A tyrosine sits amid the helical face of the target, a toxin from a Rhizobiaceae bacterium, with hydrophobic side chains and many acidic ones around it. The binder is a 71-residue minibinder. All structures and outcomes here are model predictions, and none has been checked by experiment.

Target sequence: MARYRLSRIADQKIESIYEYSILRFGEAQADSYFLGLHDLFELLASNPLMGQEEPELGDGIRRFLYEAHIVFYRPMSDGVLILDLKGVRQR

Starting binder: MRSSSDFSNDEFRAEMLRLLAEIRAKGSPEKVARAERIVEHMREARRSGLSESRLAFFYRMAIALLRRLLR

A model of the two together, with the target as the first chain:
């Protein structure tokens, strides 16, 4: 079964964004956002090449836009490694 | 040494409850109240019938929040 794993950086950012989302938007909206994020990670694990290549960050690194964040990941033999999440550009 | 990403949901639940007990023993009243809300929110999510993988994701979030309270 294809799996996703989180890097230390991605794990810390997801934890921080989740806490912020609960405080700012409440549990229901935070849960909805993060269930969608989890589902995206599973989709990427099953379809490792669906994101756009990001060669400037390194060989094999790909990106995928999810709502307010860009997900950076690397395909692995058994799924994907989620490397980082970055907020989309502020204005 | 085993990372939390390898835990079963029973192991996640046990770790969550261990952290709650530690916060109850050491934490300020504000931290205890926040920890208890995190655990109650997780119990509500468990009762809602999430798939095993979604539930694991929420356990990891709850554990992370509880660990931040202990720092």
């Amino acid at each position: 079964m294809a799996r996703y794993r989180l890097s230390r950086i991605a794990d810390q950012k997801i934890e921080s964004i989740y806490e912020y989302s609960i405080l700012r938007f409440g549990e229901a909206q935070a849960d909805s956002y993060f269930l969608g994020l989890h589902d995206l990670f599973e989709l990427l694990a099953s379809n490792p090449l669906m994101g756009q290549e990001e060669p400037e960050l390194g060989d094999g690194i790909r990106r995928f836009l999810y709502e307010a964040h860009i997900v950076f990941y690397r395909p692995m033999s058994d799924g994907v490694l989620i490397l980082d999440l970055k907020g989309v550009r502020q204005r | 040494m085993r990372s939390s990403s390898d835990f079963s949901n029973d192991e996640f639940r046990a770790e969550m409850l261990r952290l709650l007990a530690e916060i109850r023993a050491k934490g300020s009243p504000e931290k205890v109240a926040r920890a208890e809300r995190i655990v109650e929110h997780m119990r509500e999510a468990r009762r809602s019938g999430l798939s095993e993988s979604r539930l694991a994701f929420f356990y990891r979030m709850a554990i992370a929040l509880l660990r931040r309270l202990l720092r």

That tyrosine is the target's Tyr18. The binder's third helix lies across it and the target's Ile14, Phe34, Leu35 and His38, while the second helix reaches the target's Glu19, Glu27 and Asp31. Each trial makes replacements in the best binder so far, called the working design, and is compared with it.

Problem 1. The binder's Arg60, in helix 3, only grazes the target's Tyr4. Is R60K expected to be affinity-enhancing or affinity-reducing?

Solution. Expected to be neither, so Arg60 stays. The lysine brushes the target's Leu6 and Asp11. Exchanging one long, positive side chain for another probably matters little where contact is so light.

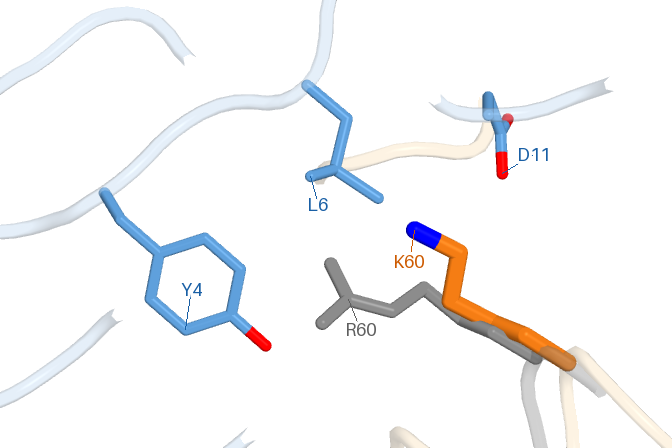
R60K beside the target's Tyr4, Leu6 and Asp11, with the old side chain gray, the new one orange and target residues blue. Each close-up shows one of several predicted models, with close polar atoms joined by dashes; the text counts only contacts that most of the models share.

Problem 2. The binder's Arg37, in helix 2, forms a salt bridge with the target's Glu27. In the model, would R37Y tighten or loosen the grip on the target?

Solution. Loosen it, by prediction, and Arg37 is kept. The variant cannot be placed reliably on the target. Tyrosine has no positive charge to offer Glu27, which may explain the loss.

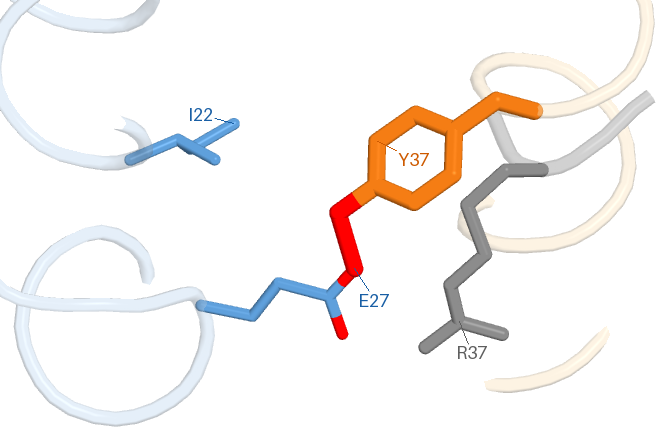
R37Y near the target's Ile22 and Glu27.

Problem 3. The binder's Arg68, late in helix 3, hydrogen-bonds to the target's Ser16. Where does the R68Q variant stand relative to the working design in predicted binding?

Solution. Behind it, so the replacement is dropped. The glutamine loses the hydrogen bond and only skims the target's Glu15 and Glu19. Arginine's reach and charge likely suit this acidic stretch better.

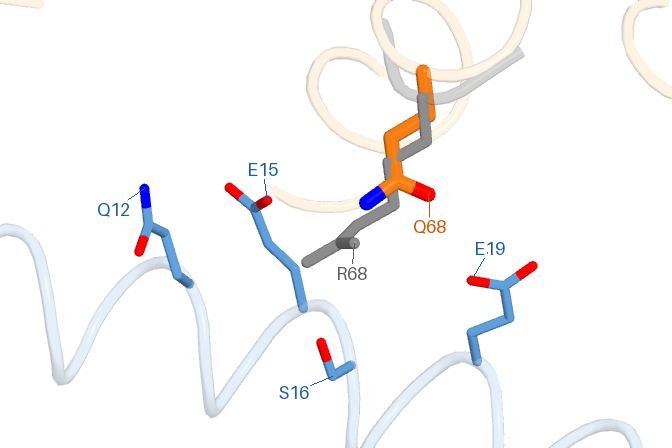
R68Q with the target's Gln12, Glu15, Ser16 and Glu19.

Problem 4. The binder's Phe58, in helix 3, rests against the target's Tyr18, Asp31 and Leu35. Is F58P expected to raise or lower affinity?

Solution. Expected to lower it greatly, and Phe58 stays. No dependable binding arrangement emerges. Proline removes a broad hydrophobic ring and cannot donate the backbone hydrogen bond a helix needs, so both packing and shape probably suffer.

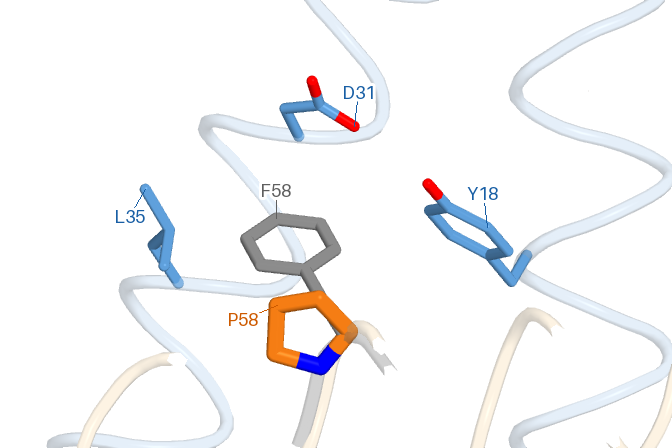
F58P, overlaid on the earlier design's pose, with the target's Tyr18, Asp31 and Leu35.

Problem 5. The binder's Arg34, in helix 2, pairs with the target's Glu19. In helix 3, Ser53 hydrogen-bonds to the target's His38 and Glu42, Phe57 lies against its Phe34 and His38, and Leu65 against its Tyr18 and Glu19. Would R34Q+S53T+F57I+L65E tighten or loosen the modelled grip?

Solution. Loosen it sharply in the model, and the set is discarded. The variant's position is uncertain. Removing a positive charge and adding a negative one near Glu19 could hurt, as could losing an aromatic ring, but the causes cannot be separated.

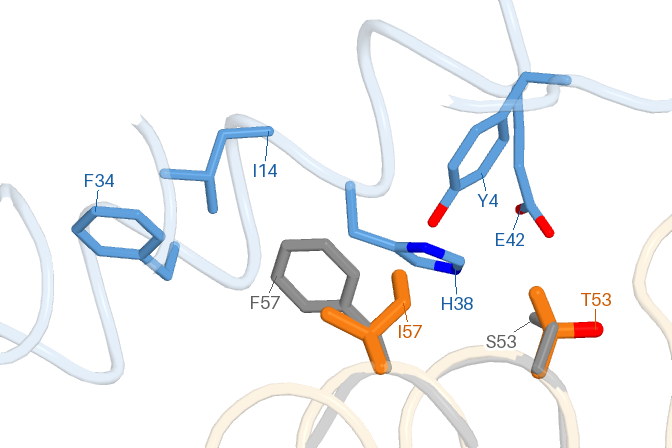
F57I and S53T, overlaid on the earlier design's pose, with the target's Ile14, Phe34, His38 and Glu42.

Problem 6. The binder's His41, in helix 2, touches the target's Glu27 and hydrogen-bonds to its Asp31. The binder's Arg34, Phe58 and Leu65 keep the contacts described above. Where does R34I+H41S+F58H+L65M stand in predicted binding?

Solution. Far behind the working design, which is unchanged. The model finds no trustworthy fit. A lost salt bridge, a shorter side chain at 41 and a more polar ring at 58 are all plausible contributors.

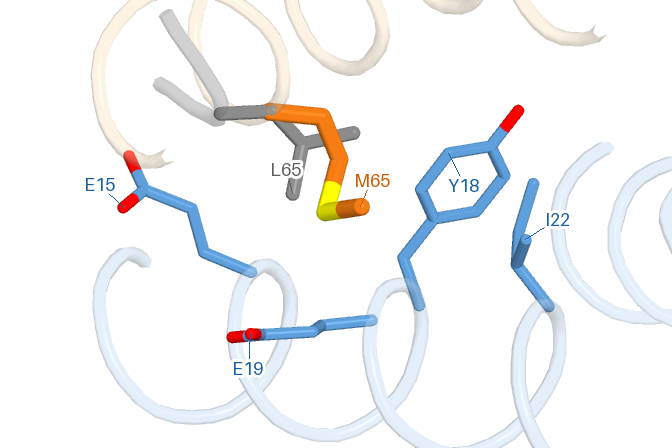
L65M among the target's Glu15, Tyr18, Glu19 and Ile22.

Problem 7. The binder's Met61, midway along helix 3, contacts the target's Ile14, Glu15 and Tyr18. Is M61L expected to enhance or reduce affinity?

Solution. Expected to enhance it greatly, and Leu61 enters the working design. Leucine lies against Glu15 and Tyr18 without the Ile14 contact, while the binder's Arg68 gains contact with the target's Glu15. These changes hardly explain so large a gain. Perhaps leucine, being less flexible, seats the helix more steadily.

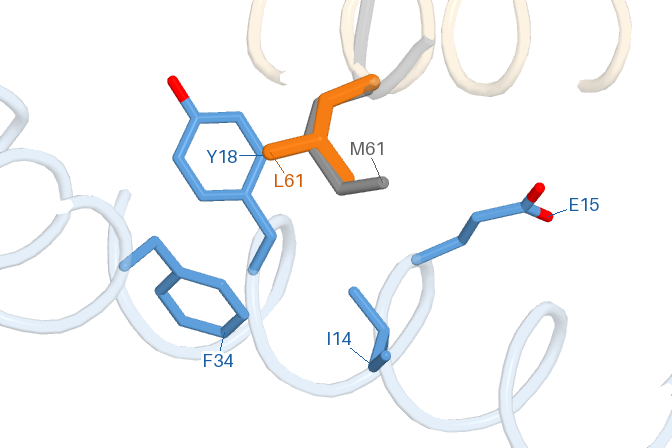
M61L with the target's Ile14, Glu15, Tyr18 and Phe34.

Problem 8. The binder's Arg37 pairs with the target's Glu27, and Arg60 now grazes the target's Asp11. The binder's Phe57 and Phe58 cover the target's Phe34, His38, Tyr18, Asp31 and Leu35. Would R37Y+F57Y+F58W+R60H tighten or loosen the predicted grip?

Solution. The predicted grip is much looser, and nothing is kept. No convincing complex forms. R37Y was already unfavorable alone, and the larger rings at 57 and 58 may add crowding, though neither is tried separately.

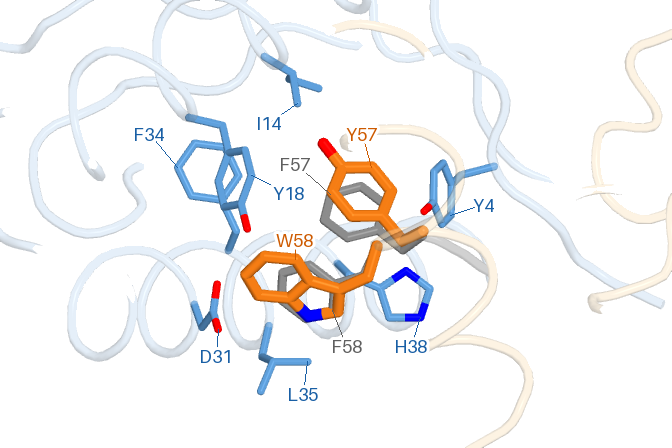
F57Y and F58W, overlaid on the earlier design's pose, with target residues including Tyr18, Phe34, Leu35 and His38.

Problem 9. The binder's Leu65, in helix 3, leans on the target's Tyr18 and Glu19. Where does L65Y stand in predicted binding?

Solution. Far behind, so Leu65 stays. The tyrosine meets the target's Glu19 and Ile22 but leaves Tyr18. The binder's Arg37 and Leu61 gain contact with the target's Glu27 and Phe34, respectively. However, the binder's Arg34 loses its salt bridge to Glu19, its Leu50 leaves the target's Leu35, and its Glu44 moves away from Glu27. Such scattered changes suggest that the bulky ring shifts the whole binder.

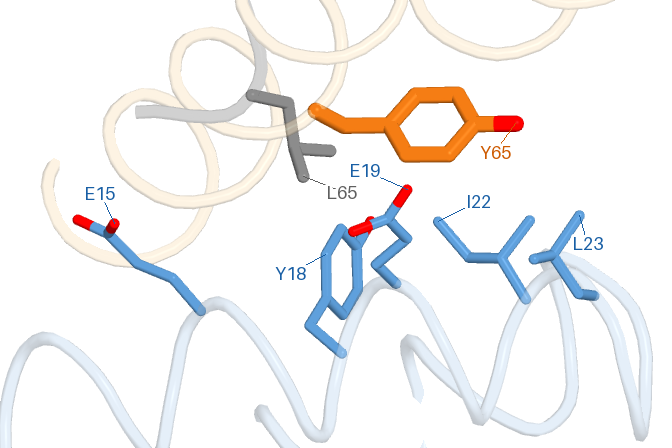
L65Y with the target's Glu15, Tyr18, Glu19, Ile22 and Leu23.

Problem 10. The binder's Ala45, in helix 2, has no consistent contact with the target. Is A45L expected to be affinity-enhancing or affinity-reducing?

Solution. Expected to be enhancing, and Leu45 is carried forward. It reaches the target's Asp31, and the binder's Leu61 now meets the target's Ile14. The longer side chain probably fills space that alanine left empty.

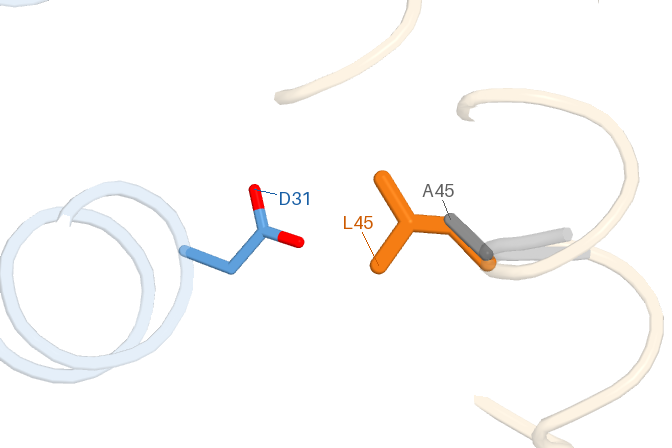
A45L beside the target's Asp31.

Problem 11. The binder's Leu45 touches the target's Asp31, and Leu50, in a loop, brushes the target's Leu35. The binder's Leu61 and Leu65 span the target's Ile14, Glu15, Tyr18 and Glu19. Would L45Y+L50I+L61V+L65M tighten or loosen the modelled grip?

Solution. Loosen it greatly in the model, so all these leucines remain. The variant has no well-defined placement. Valine is shorter than leucine and less suited to helices, and tyrosine may be too large at 45, but no single replacement can be blamed.

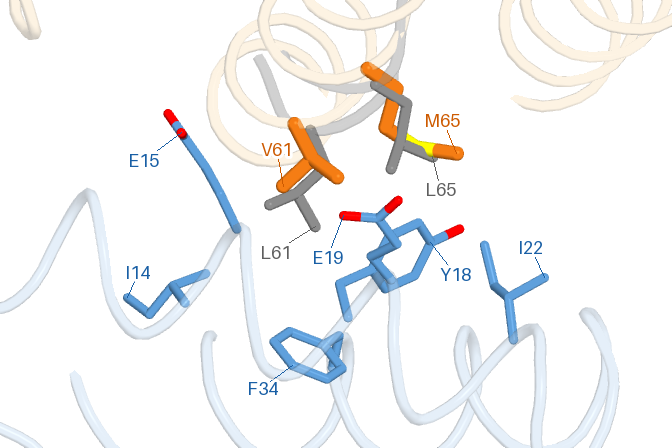
L61V and L65M with target residues including Ile14, Glu15, Tyr18 and Glu19.

Problem 12. The binder's Ala64, in helix 3, sits against the target's Glu15. The binder's Leu45 meets the target's Asp31, Ser53 bonds to its His38 and Glu42, and Leu65 touches its Tyr18 and Glu19. Where does L45G+S53E+A64E+L65F stand in predicted binding?

Solution. Far behind, and it is set aside. Its fit cannot be established with confidence. Possible causes include new glutamates facing the target's Glu42 and Glu15, a helix-weakening glycine, and another ring at 65.

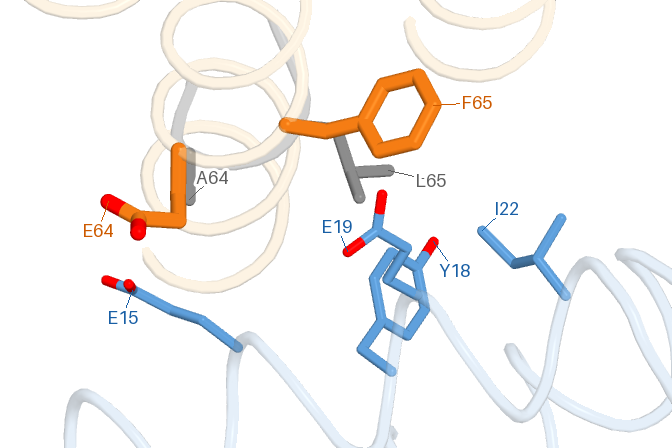
L65F and A64E, overlaid on the earlier design's pose, with the target's Glu15, Tyr18, Glu19 and Ile22.

Problem 13. The binder's Ala64 still touches the target's Glu15. Is A64M expected to raise or lower affinity?

Solution. Expected to lower it, so alanine stays. Methionine keeps the Glu15 contact and also reaches the target's Asp11. The contacts do not explain the decline, and touching more of the target is evidently no guarantee of improvement.

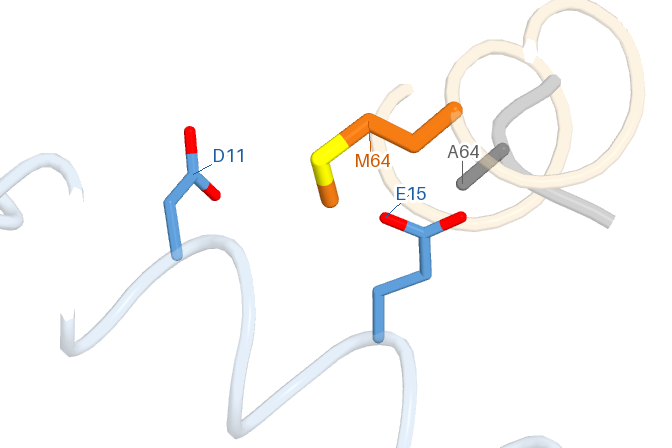
A64M beside the target's Asp11 and Glu15.

Problem 14. In helix 3, the binder's Arg54 lies along the target's Leu35 and His38 and forms a salt bridge with its Asp39. The binder's Ala62 makes no lasting contact, while Ala64 and Leu65 meet the target's Glu15, Tyr18 and Glu19. Would R54Q+A62H+A64M+L65M tighten or loosen the predicted grip?

Solution. Tighten it, by prediction, and the whole set joins the working design. Gln54 keeps the packing and hydrogen-bonds to Asp39. His62 both rests against Tyr18 and hydrogen-bonds to it. Met64 touches the target's Asp11 and Glu15, Met65 spans Glu15, Tyr18 and Glu19, and the binder's His41 gains the target's Ile22.

Fuller enclosure of Tyr18 is a plausible reason, but the credit belongs to the group. A64M was unfavorable alone, so it is either offset here or behaves differently with new neighbors.

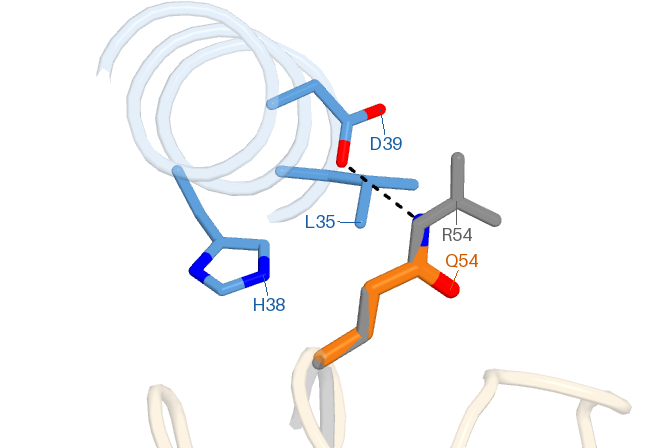
R54Q with the target's Leu35, His38 and Asp39.

Problem 15. The binder's Glu44, in helix 2, sits near the like charge of the target's Glu27. Where does E44R stand in predicted binding?

Solution. Level with the working design, so Glu44 stays. Arg44 forms a salt bridge with Glu27, and the binder's His41 gains a hydrogen bond to the target's Tyr18. Yet the binder's Arg37 loses its own bridge to Glu27, so one arginine seems simply to take over from the other.

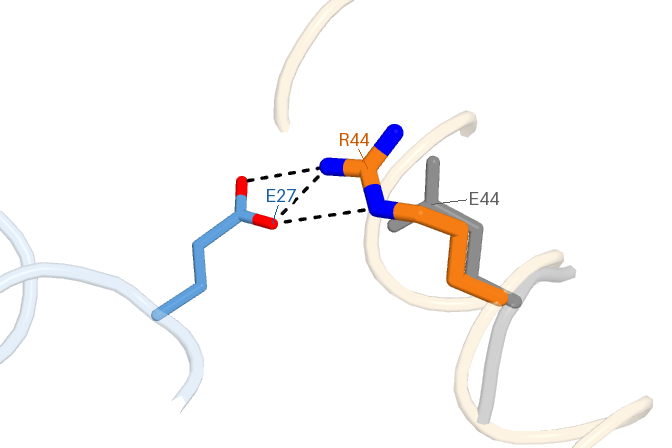
E44R beside the target's Glu27.

Problem 16. The binder's Arg34 now only skims the target's Glu19, and Arg37 pairs with the target's Glu27. The binder's Leu50 contacts the target's Leu35, and Leu61 its Ile14, Glu15 and Tyr18. Is R34F+R37E+L50Y+L61M expected to enhance or reduce affinity?

Solution. Expected to reduce it greatly, and the working design stands. The model cannot settle on a placement. The set puts a negative charge opposite Glu27 and reverses the favorable M61L. Both are likely costs, though their shares are unknown.

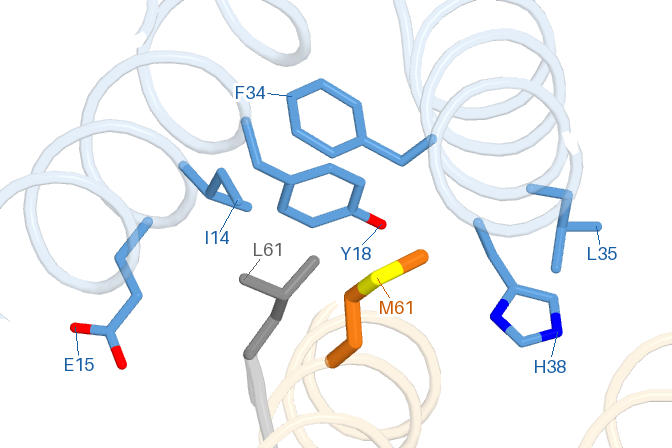
L61M with target residues including Ile14, Glu15, Tyr18 and Phe34.

Problem 17. The binder's Ser5, in a loop, has no regular target contact, and Leu45 touches the target's Asp31. The binder's Arg60 now forms a salt bridge with the target's Asp11, and Met64 lies against Asp11 and Glu15. Would S5D+L45I+R60K+M64K tighten or loosen the modelled grip?

Solution. Neither, by prediction, and the set is not adopted. Asp5 stays out of contact, and Ile45 still meets Asp31. Lys60 lets go of Asp11, while Lys64 pairs with it and touches Glu15, which the binder's Met65 no longer reaches. Again, a salt bridge appears to change hands without net gain.

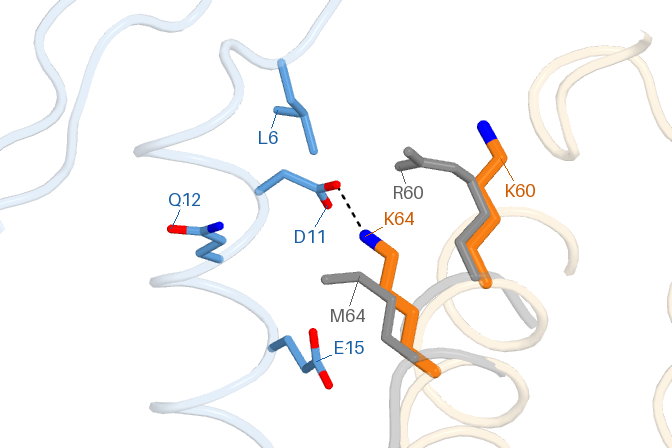
M64K and R60K with the target's Leu6, Asp11, Gln12 and Glu15.

The best design overall comes from trial 14 and carries A45L+R54Q+M61L+A62H+A64M+L65M. It is predicted to bind far better than the starting binder, with a confidently modelled interface.

Final binder: MRSSSDFSNDEFRAEMLRLLAEIRAKGSPEKVARAERIVEHMRELRRSGLSESQLAFFYRLHIMMLRRLLR

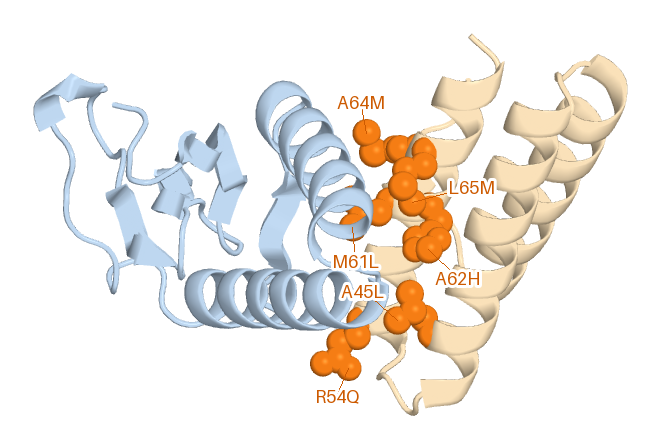
The final complex, with the target pale blue, the binder pale orange and side chains that differ from the start as orange spheres.

The predictions favor a closely fitted hydrophobic center over the target's Ile14, Tyr18, Phe34 and Leu35, supplied by the binder's Phe57, Phe58 and Leu61. Leucine at 61 gives the clearest single gain, and leucine at 45 adds useful packing against the target's Asp31. Binder position 65 accommodates leucine or methionine. His62 and Gln54 offer hydrogen bonds to the target's Tyr18 and Asp39, though their support comes only from a combined trial.

Around that center, the predictions favor positive partners for the target's acids: binder Arg37 for Glu27, Arg68 for Glu15 and Glu19, and a basic side chain within reach of Asp11. The binder's His41 and Ser53 keep their hydrogen bonds throughout the working designs. Adding a different partner for an acid that is already paired brings no predicted gain. The predictions argue against proline at 58, tyrosine at 65, methionine at 64 on its own and giving up the arginines at 37 or 68. Less certainly, they also disfavor new negative charges facing the target's glutamates.